The nanobody covered a small, largely helical patch on type II secretion system protein I from Vibrio, where exposed hydrophobic side chains lay among polar and acidic ones. All structures and binding effects described here were computed, and none was measured in the laboratory.

Target sequence: MFATAAISVIRSVSQHINTVSYLEEKMFAAMVVDNQMANVMLDTGALKAKNGTEELAGRTWYWKVTPVATTQPLLKAFDVSVATAKNASPVVTVRSYVAQ

Starting nanobody: EVQLVESGGGLVQPGGSLRLSCAASGRTDLILANGWFRQAPGKGRELVASIQSRDGRTYYPDSVEGRFTISRDNAKRMVYLQMNSLRAEDTAVYYCAARVRIGADFSRVYWGQGTQVTVSS

The patch ran along a helix from Asp34 to Leu42 and into a loop at Asp43 and Thr44. Each step mutated the best nanobody so far, termed the reference. Numbering is sequential along each chain, with no antibody scheme applied.

## Step 1: positions 34, 99 and 107

From what the model said, mutating asparagine 34 to threonine, arginine 99 to glutamate and serine 107 to threonine likely diminished binding greatly. No reliable complex emerged. In CDR3, Arg99 had formed a salt bridge with target Asp43 and, like Ser107, hydrogen-bonded to target Asn39. Glutamate would probably repel Asp43, although its effect was not separated from the others.

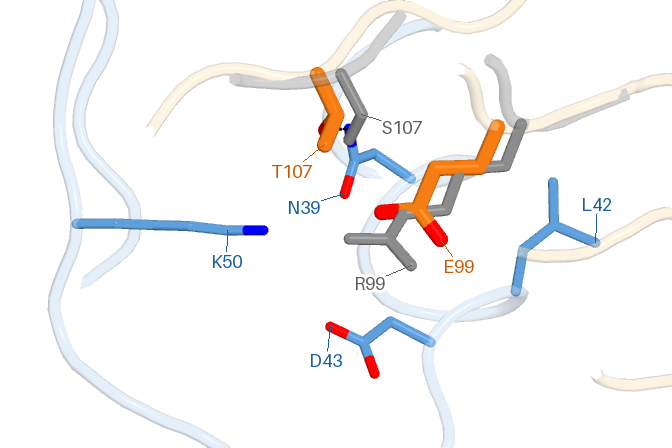
Arginine 99 to glutamate and serine 107 to threonine near target Asn39, Leu42, Asp43 and Lys50, with old side chains gray, new ones orange and target residues blue. The close-ups each come from a single predicted structure, whose polar contacts are dashed; only those that persist from model to model count as bonds in the text.

## Step 2: positions 33, 106 and 109

With alanine 33 to tyrosine, phenylalanine 106 to threonine and valine 109 to asparagine, the reference was predicted to remain much the better binder. The variant could not be placed with confidence. Val109 had rested against target Ala38, Asn39 and Leu42, a partly hydrophobic site that may suit asparagine poorly. Tyrosine might also have crowded target Leu42, which Ala33 only grazed.

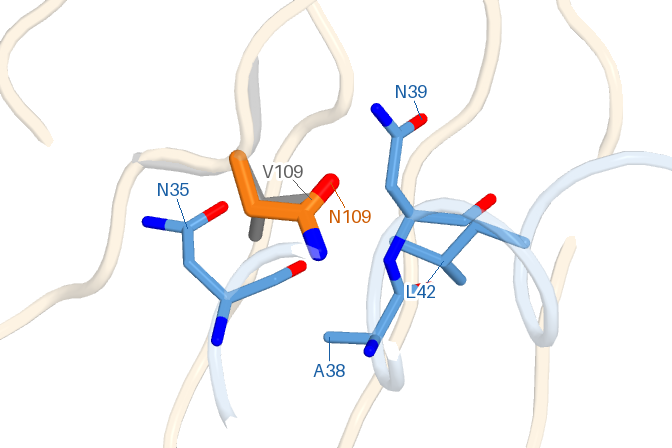
Valine 109 to asparagine, overlaid on the reference pose, with target Asn35, Ala38, Asn39 and Leu42.

## Step 3: positions 35, 99 and 107

Predicted binding fell steeply with glycine 35 to aspartate, arginine 99 to valine and serine 107 to isoleucine. No convincing arrangement was found. Valine and isoleucine lack the polar groups that had engaged target Asp43 and Asn39, while aspartate brought a charge close to target Leu42. Any of these could have contributed.

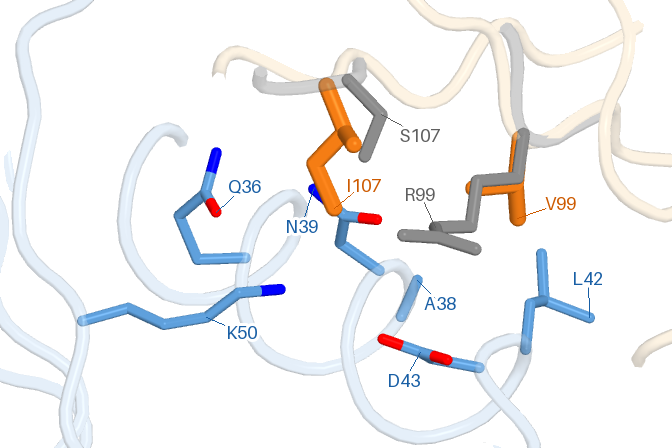
Arginine 99 to valine and serine 107 to isoleucine, overlaid on the reference pose, near target Asn39, Leu42 and Asp43.

## Step 4: position 29

According to the model, aspartate 29 to serine likely had little effect on binding. Neither side chain at this CDR1 position made lasting contact with the target, consistent with the charge being dispensable. The starting design remained the reference.

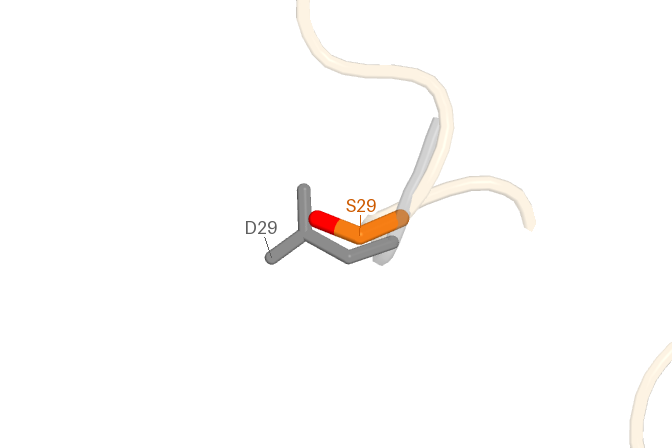
Aspartate 29 to serine, with no target residue near enough to draw.

## Step 5: position 52

With glutamine 52 to phenylalanine, the reference was outperformed in predicted binding. In CDR2, Gln52 had hydrogen-bonded to the backbone of target Leu42 and lain against Thr44. The ring gave up that bond but spread across Leu42, Asp43 and Thr44, plausibly burying more surface.

The nanobody framework also gained contacts: Phe37 reached target Met37, while Arg45 formed a salt bridge with target Asp34 and Trp111 packed against it. Val109 lost its backbone hydrogen bond to target Asn35 and its contact with Leu42. This variant became the reference.

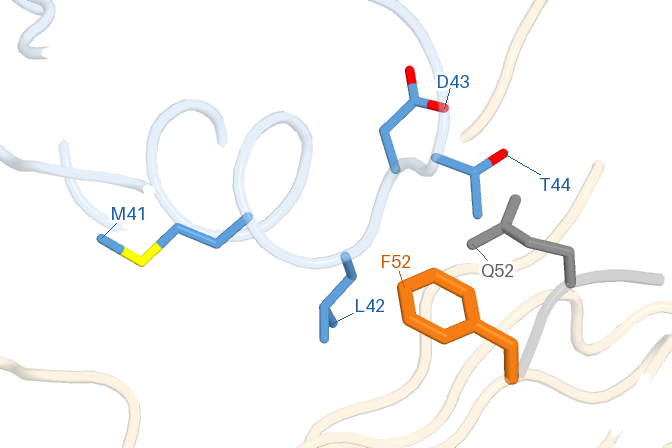
Glutamine 52 to phenylalanine beside target Met41, Leu42, Asp43 and Thr44.

## Step 6: positions 52, 59 and 102

Computed binding went down with phenylalanine 52 to glutamine, tyrosine 59 to lysine and isoleucine 102 to leucine. Gln52 recovered its hydrogen bond, Val109 regained its earlier contacts, and Arg108 paired with target Glu54. However, the Phe37 contact with target Met37 and the Arg45 salt bridge disappeared, suggesting a partial reversal of the previous step. Lys59 only brushed target Met41, and the reference kept Phe52.

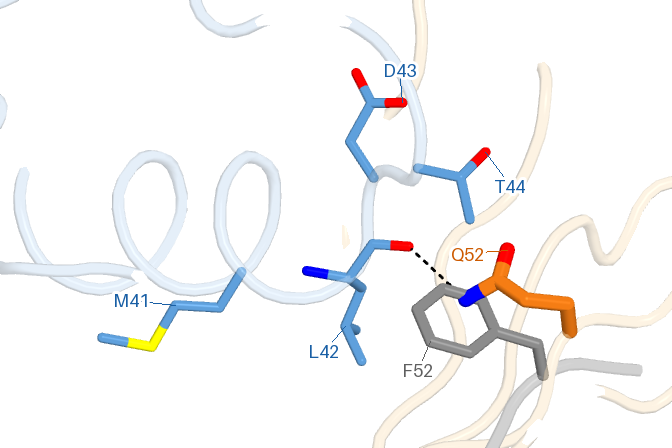
Phenylalanine 52 to glutamine beside target Met41, Leu42, Asp43 and Thr44.

## Step 7: position 102

The model indicated that isoleucine 102 to leucine alone likely left binding about the same. Neither isomer engaged the target steadily, so this mutation probably did not explain the preceding decline. It was not retained.

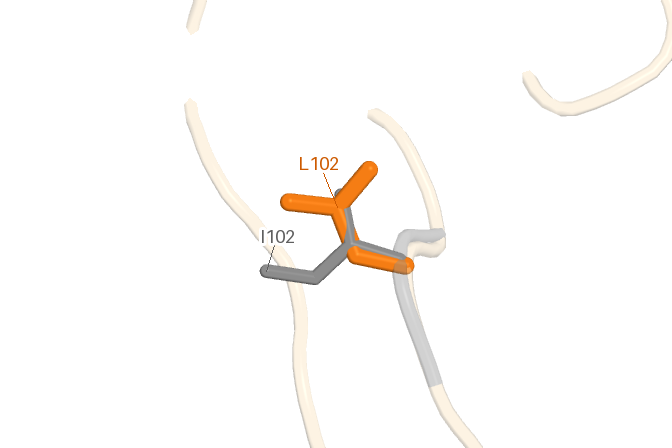
Isoleucine 102 to leucine, with no target residue within drawing range.

## Step 8: positions 35, 99 and 108

Against glycine 35 to arginine, arginine 99 to glutamine and arginine 108 to isoleucine, the reference was expected to bind far better. The modelled complex was unreliable. Glutamine can donate hydrogen bonds but has no charge to pair with target Asp43, and arginine may not have fitted where Gly35 approached target Leu42. Arg108 had made only marginal contact with target Asn39.

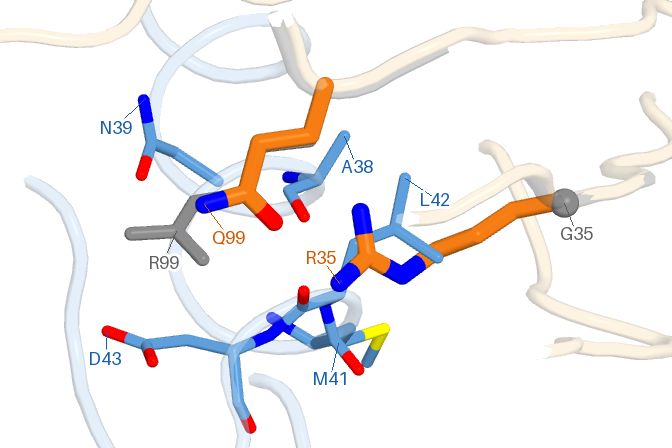
Arginine 99 to glutamine and glycine 35 to arginine, overlaid on the reference pose, near target Asn39, Leu42 and Asp43.

## Step 9: positions 57, 99 and 108

Predicted binding dropped sharply with arginine 57 to threonine, arginine 99 to isoleucine and arginine 108 to glycine. No dependable binding mode remained. Arg57 and Arg108 had merely skimmed target Thr44 and Asn39, respectively, making the loss of Arg99 and its salt bridge the likeliest cause, though not an isolated one.

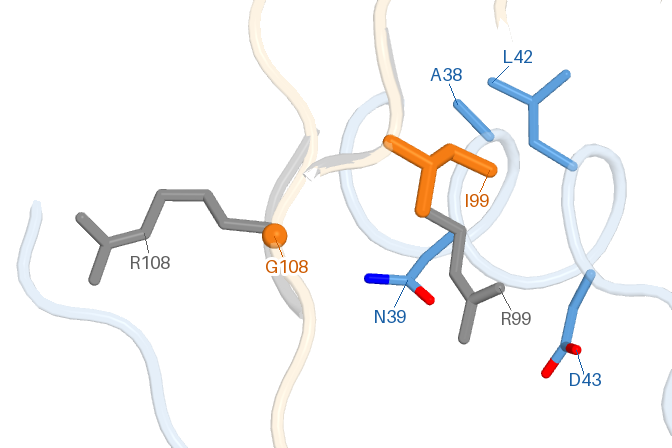
Arginine 99 to isoleucine and arginine 108 to glycine, overlaid on the reference pose, with target Ala38, Asn39, Leu42 and Asp43.

## Step 10: position 33

In the model, alanine 33 to tryptophan likely weakened binding severely. The small methyl group of Ala33 in CDR1 had by now packed against target Leu42, and the variant could not be positioned reliably. The site probably lacked room for a large ring, which would also fit the result with tyrosine in step 2.

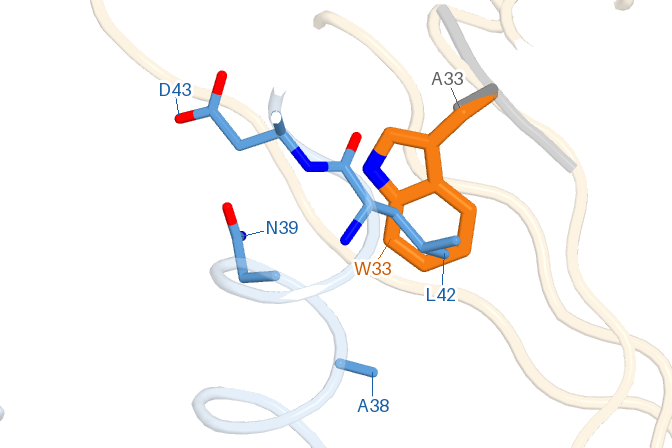
Alanine 33 to tryptophan, overlaid on the reference pose, with target Ala38, Asn39, Leu42 and Asp43.

## Step 11: position 50

With serine 50 to lysine, the reference stayed far ahead in predicted binding. Ser50 in CDR2 had only grazed target Leu42, whereas lysine packed against it and hydrogen-bonded to the backbone of target Met41. Yet Phe52 lost target Leu42, Phe37 lost target Met37, and the Arg45 salt bridge broke. The long, charged side chain apparently displaced more valuable contacts than it supplied.

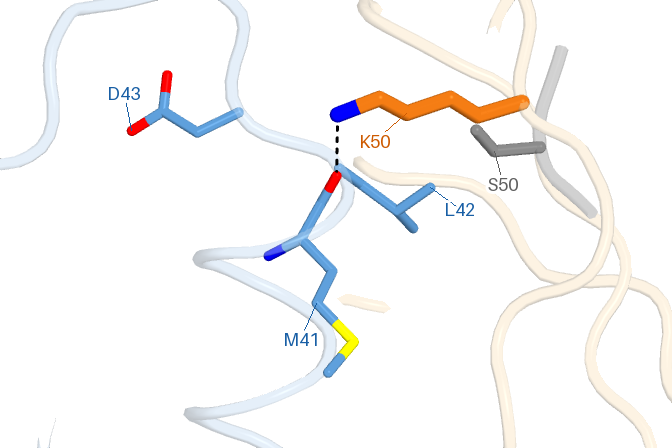
Serine 50 to lysine beside target Met41, Leu42 and Asp43.

## Step 12: positions 35, 59 and 99

Modelled binding went down greatly with glycine 35 to tryptophan, tyrosine 59 to isoleucine and arginine 99 to methionine. No credible complex was obtained. Methionine offered a long chain but no charge for target Asp43, and tryptophan may have collided with target Leu42. Tyr59 had been peripheral, but the individual effects remained unresolved.

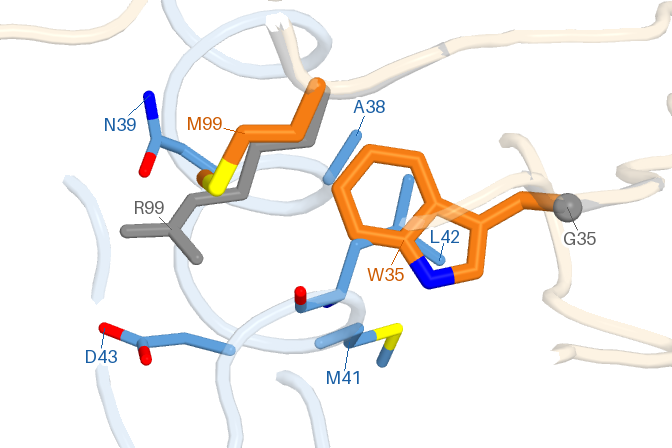
Arginine 99 to methionine and glycine 35 to tryptophan, overlaid on the reference pose, near target Asn39, Leu42 and Asp43.

## Step 13: position 52

From what the model said, phenylalanine 52 to isoleucine likely diminished binding. Isoleucine kept contact with target Thr44 but not Leu42 or Asp43, and the framework contacts gained in step 5 were lost. Hydrophobicity alone seemed insufficient, since isoleucine had neither the breadth of the ring nor the hydrogen bond of glutamine.

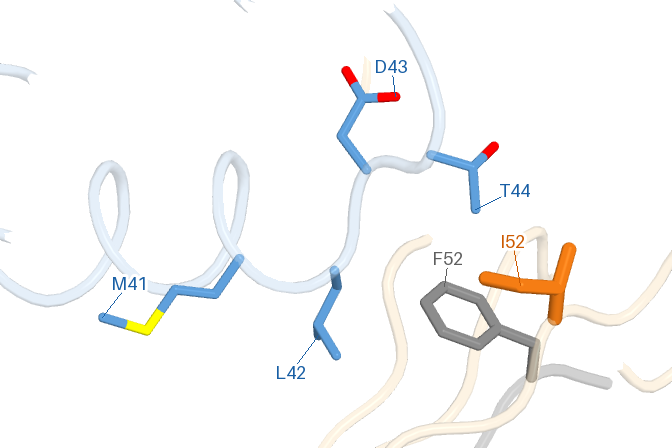
Phenylalanine 52 to isoleucine beside target Met41, Leu42, Asp43 and Thr44.

## Step 14: positions 29, 52 and 106

With aspartate 29 to serine, phenylalanine 52 to glutamine and phenylalanine 106 to lysine, the reference was surpassed in predicted binding. Gln52 again hydrogen-bonded to the backbone of target Leu42, this time without loss of the framework contacts. Positions 29 and 106 had no steady partner before or after, so the contacts did not explain the gain. All three mutations passed into the new reference.

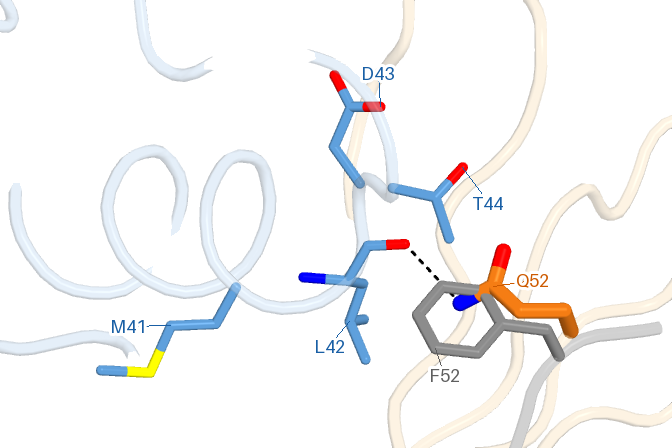
Phenylalanine 52 to glutamine, shown with target Met41, Leu42, Asp43 and Thr44.

## Step 15: positions 59, 104 and 108

Predicted binding went up with tyrosine 59 to lysine, alanine 104 to proline and arginine 108 to proline. Positions 59 and 104 stayed out of steady contact, Pro108 grazed target Asn39 as arginine had, and Ser107 lost its side-chain hydrogen bond to that residue. The prolines may have stiffened CDR3 in a suitable shape, but the contacts offered no explanation and no mutation could be credited alone. This variant became the reference.

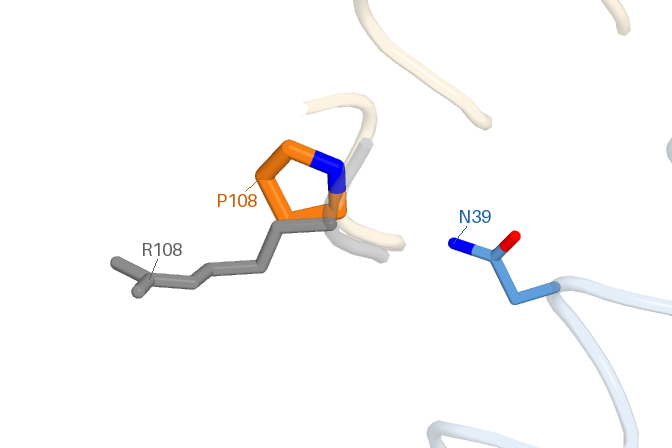
Arginine 108 to proline beside target Asn39.

## Step 16: position 99

The model suggested that arginine 99 to lysine likely made little difference to binding. Lysine preserved the salt bridge to target Asp43, the hydrogen bond to Asn39 and the packing against Leu42, and also reached the Asn39 backbone. This supported the inference that a long, positive side chain mattered more than arginine itself. The reference kept Arg99.

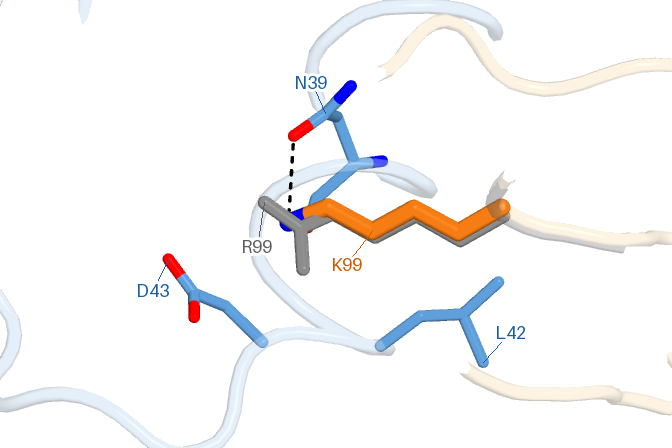
Arginine 99 to lysine beside target Asn39, Leu42 and Asp43.

## The final design and the preferences of the target

The best design came from step 15 and was predicted to bind far better than the start, with a confidently modelled interface. It differed by Ser29, Lys59, Pro104, Lys106 and Pro108, none of which made a substantial target contact.

Final nanobody: EVQLVESGGGLVQPGGSLRLSCAASGRTSLILANGWFRQAPGKGRELVASIQSRDGRTKYPDSVEGRFTISRDNAKRMVYLQMNSLRAEDTAVYYCAARVRIGPDKSPVYWGQGTQVTVSS

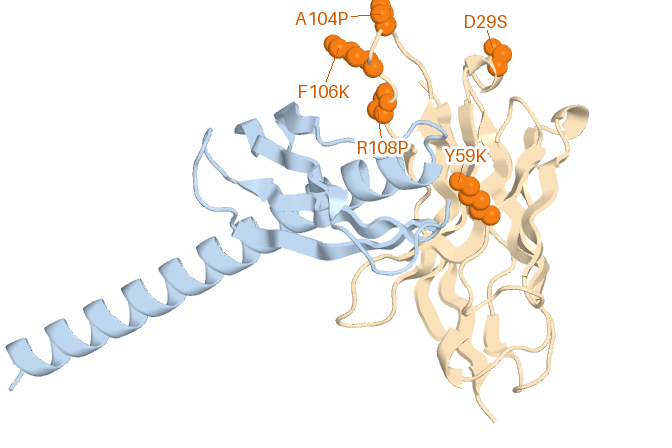
The final complex, with the target pale blue, the nanobody pale orange and side chains that differ from the start as orange spheres.

The predictions favored arginine or lysine at nanobody position 99, facing target Asn39 and Asp43. Every variant without that charge fared far worse, although each carried other mutations. Position 52 suited either glutamine, bonding to the target Leu42 backbone, or phenylalanine, covering the adjacent loop, depending on the surrounding sequence.

Along the target helix, the favored design placed hydrophobic Phe37, Leu47, Val109 and Trp111 over Met37, Ala38, Met41 and Leu42. Nanobody Arg45 paired with target Asp34, and the Ser107 backbone bonded to target Asn39. These framework residues were never varied, so their importance was inferred from contacts.

Near target Leu42, the predictions favored keeping nanobody Ala33, Ser50 and, less certainly, Gly35 small. They argued against bulky or charged replacements there, isoleucine at position 52, and neutral or acidic residues at position 99.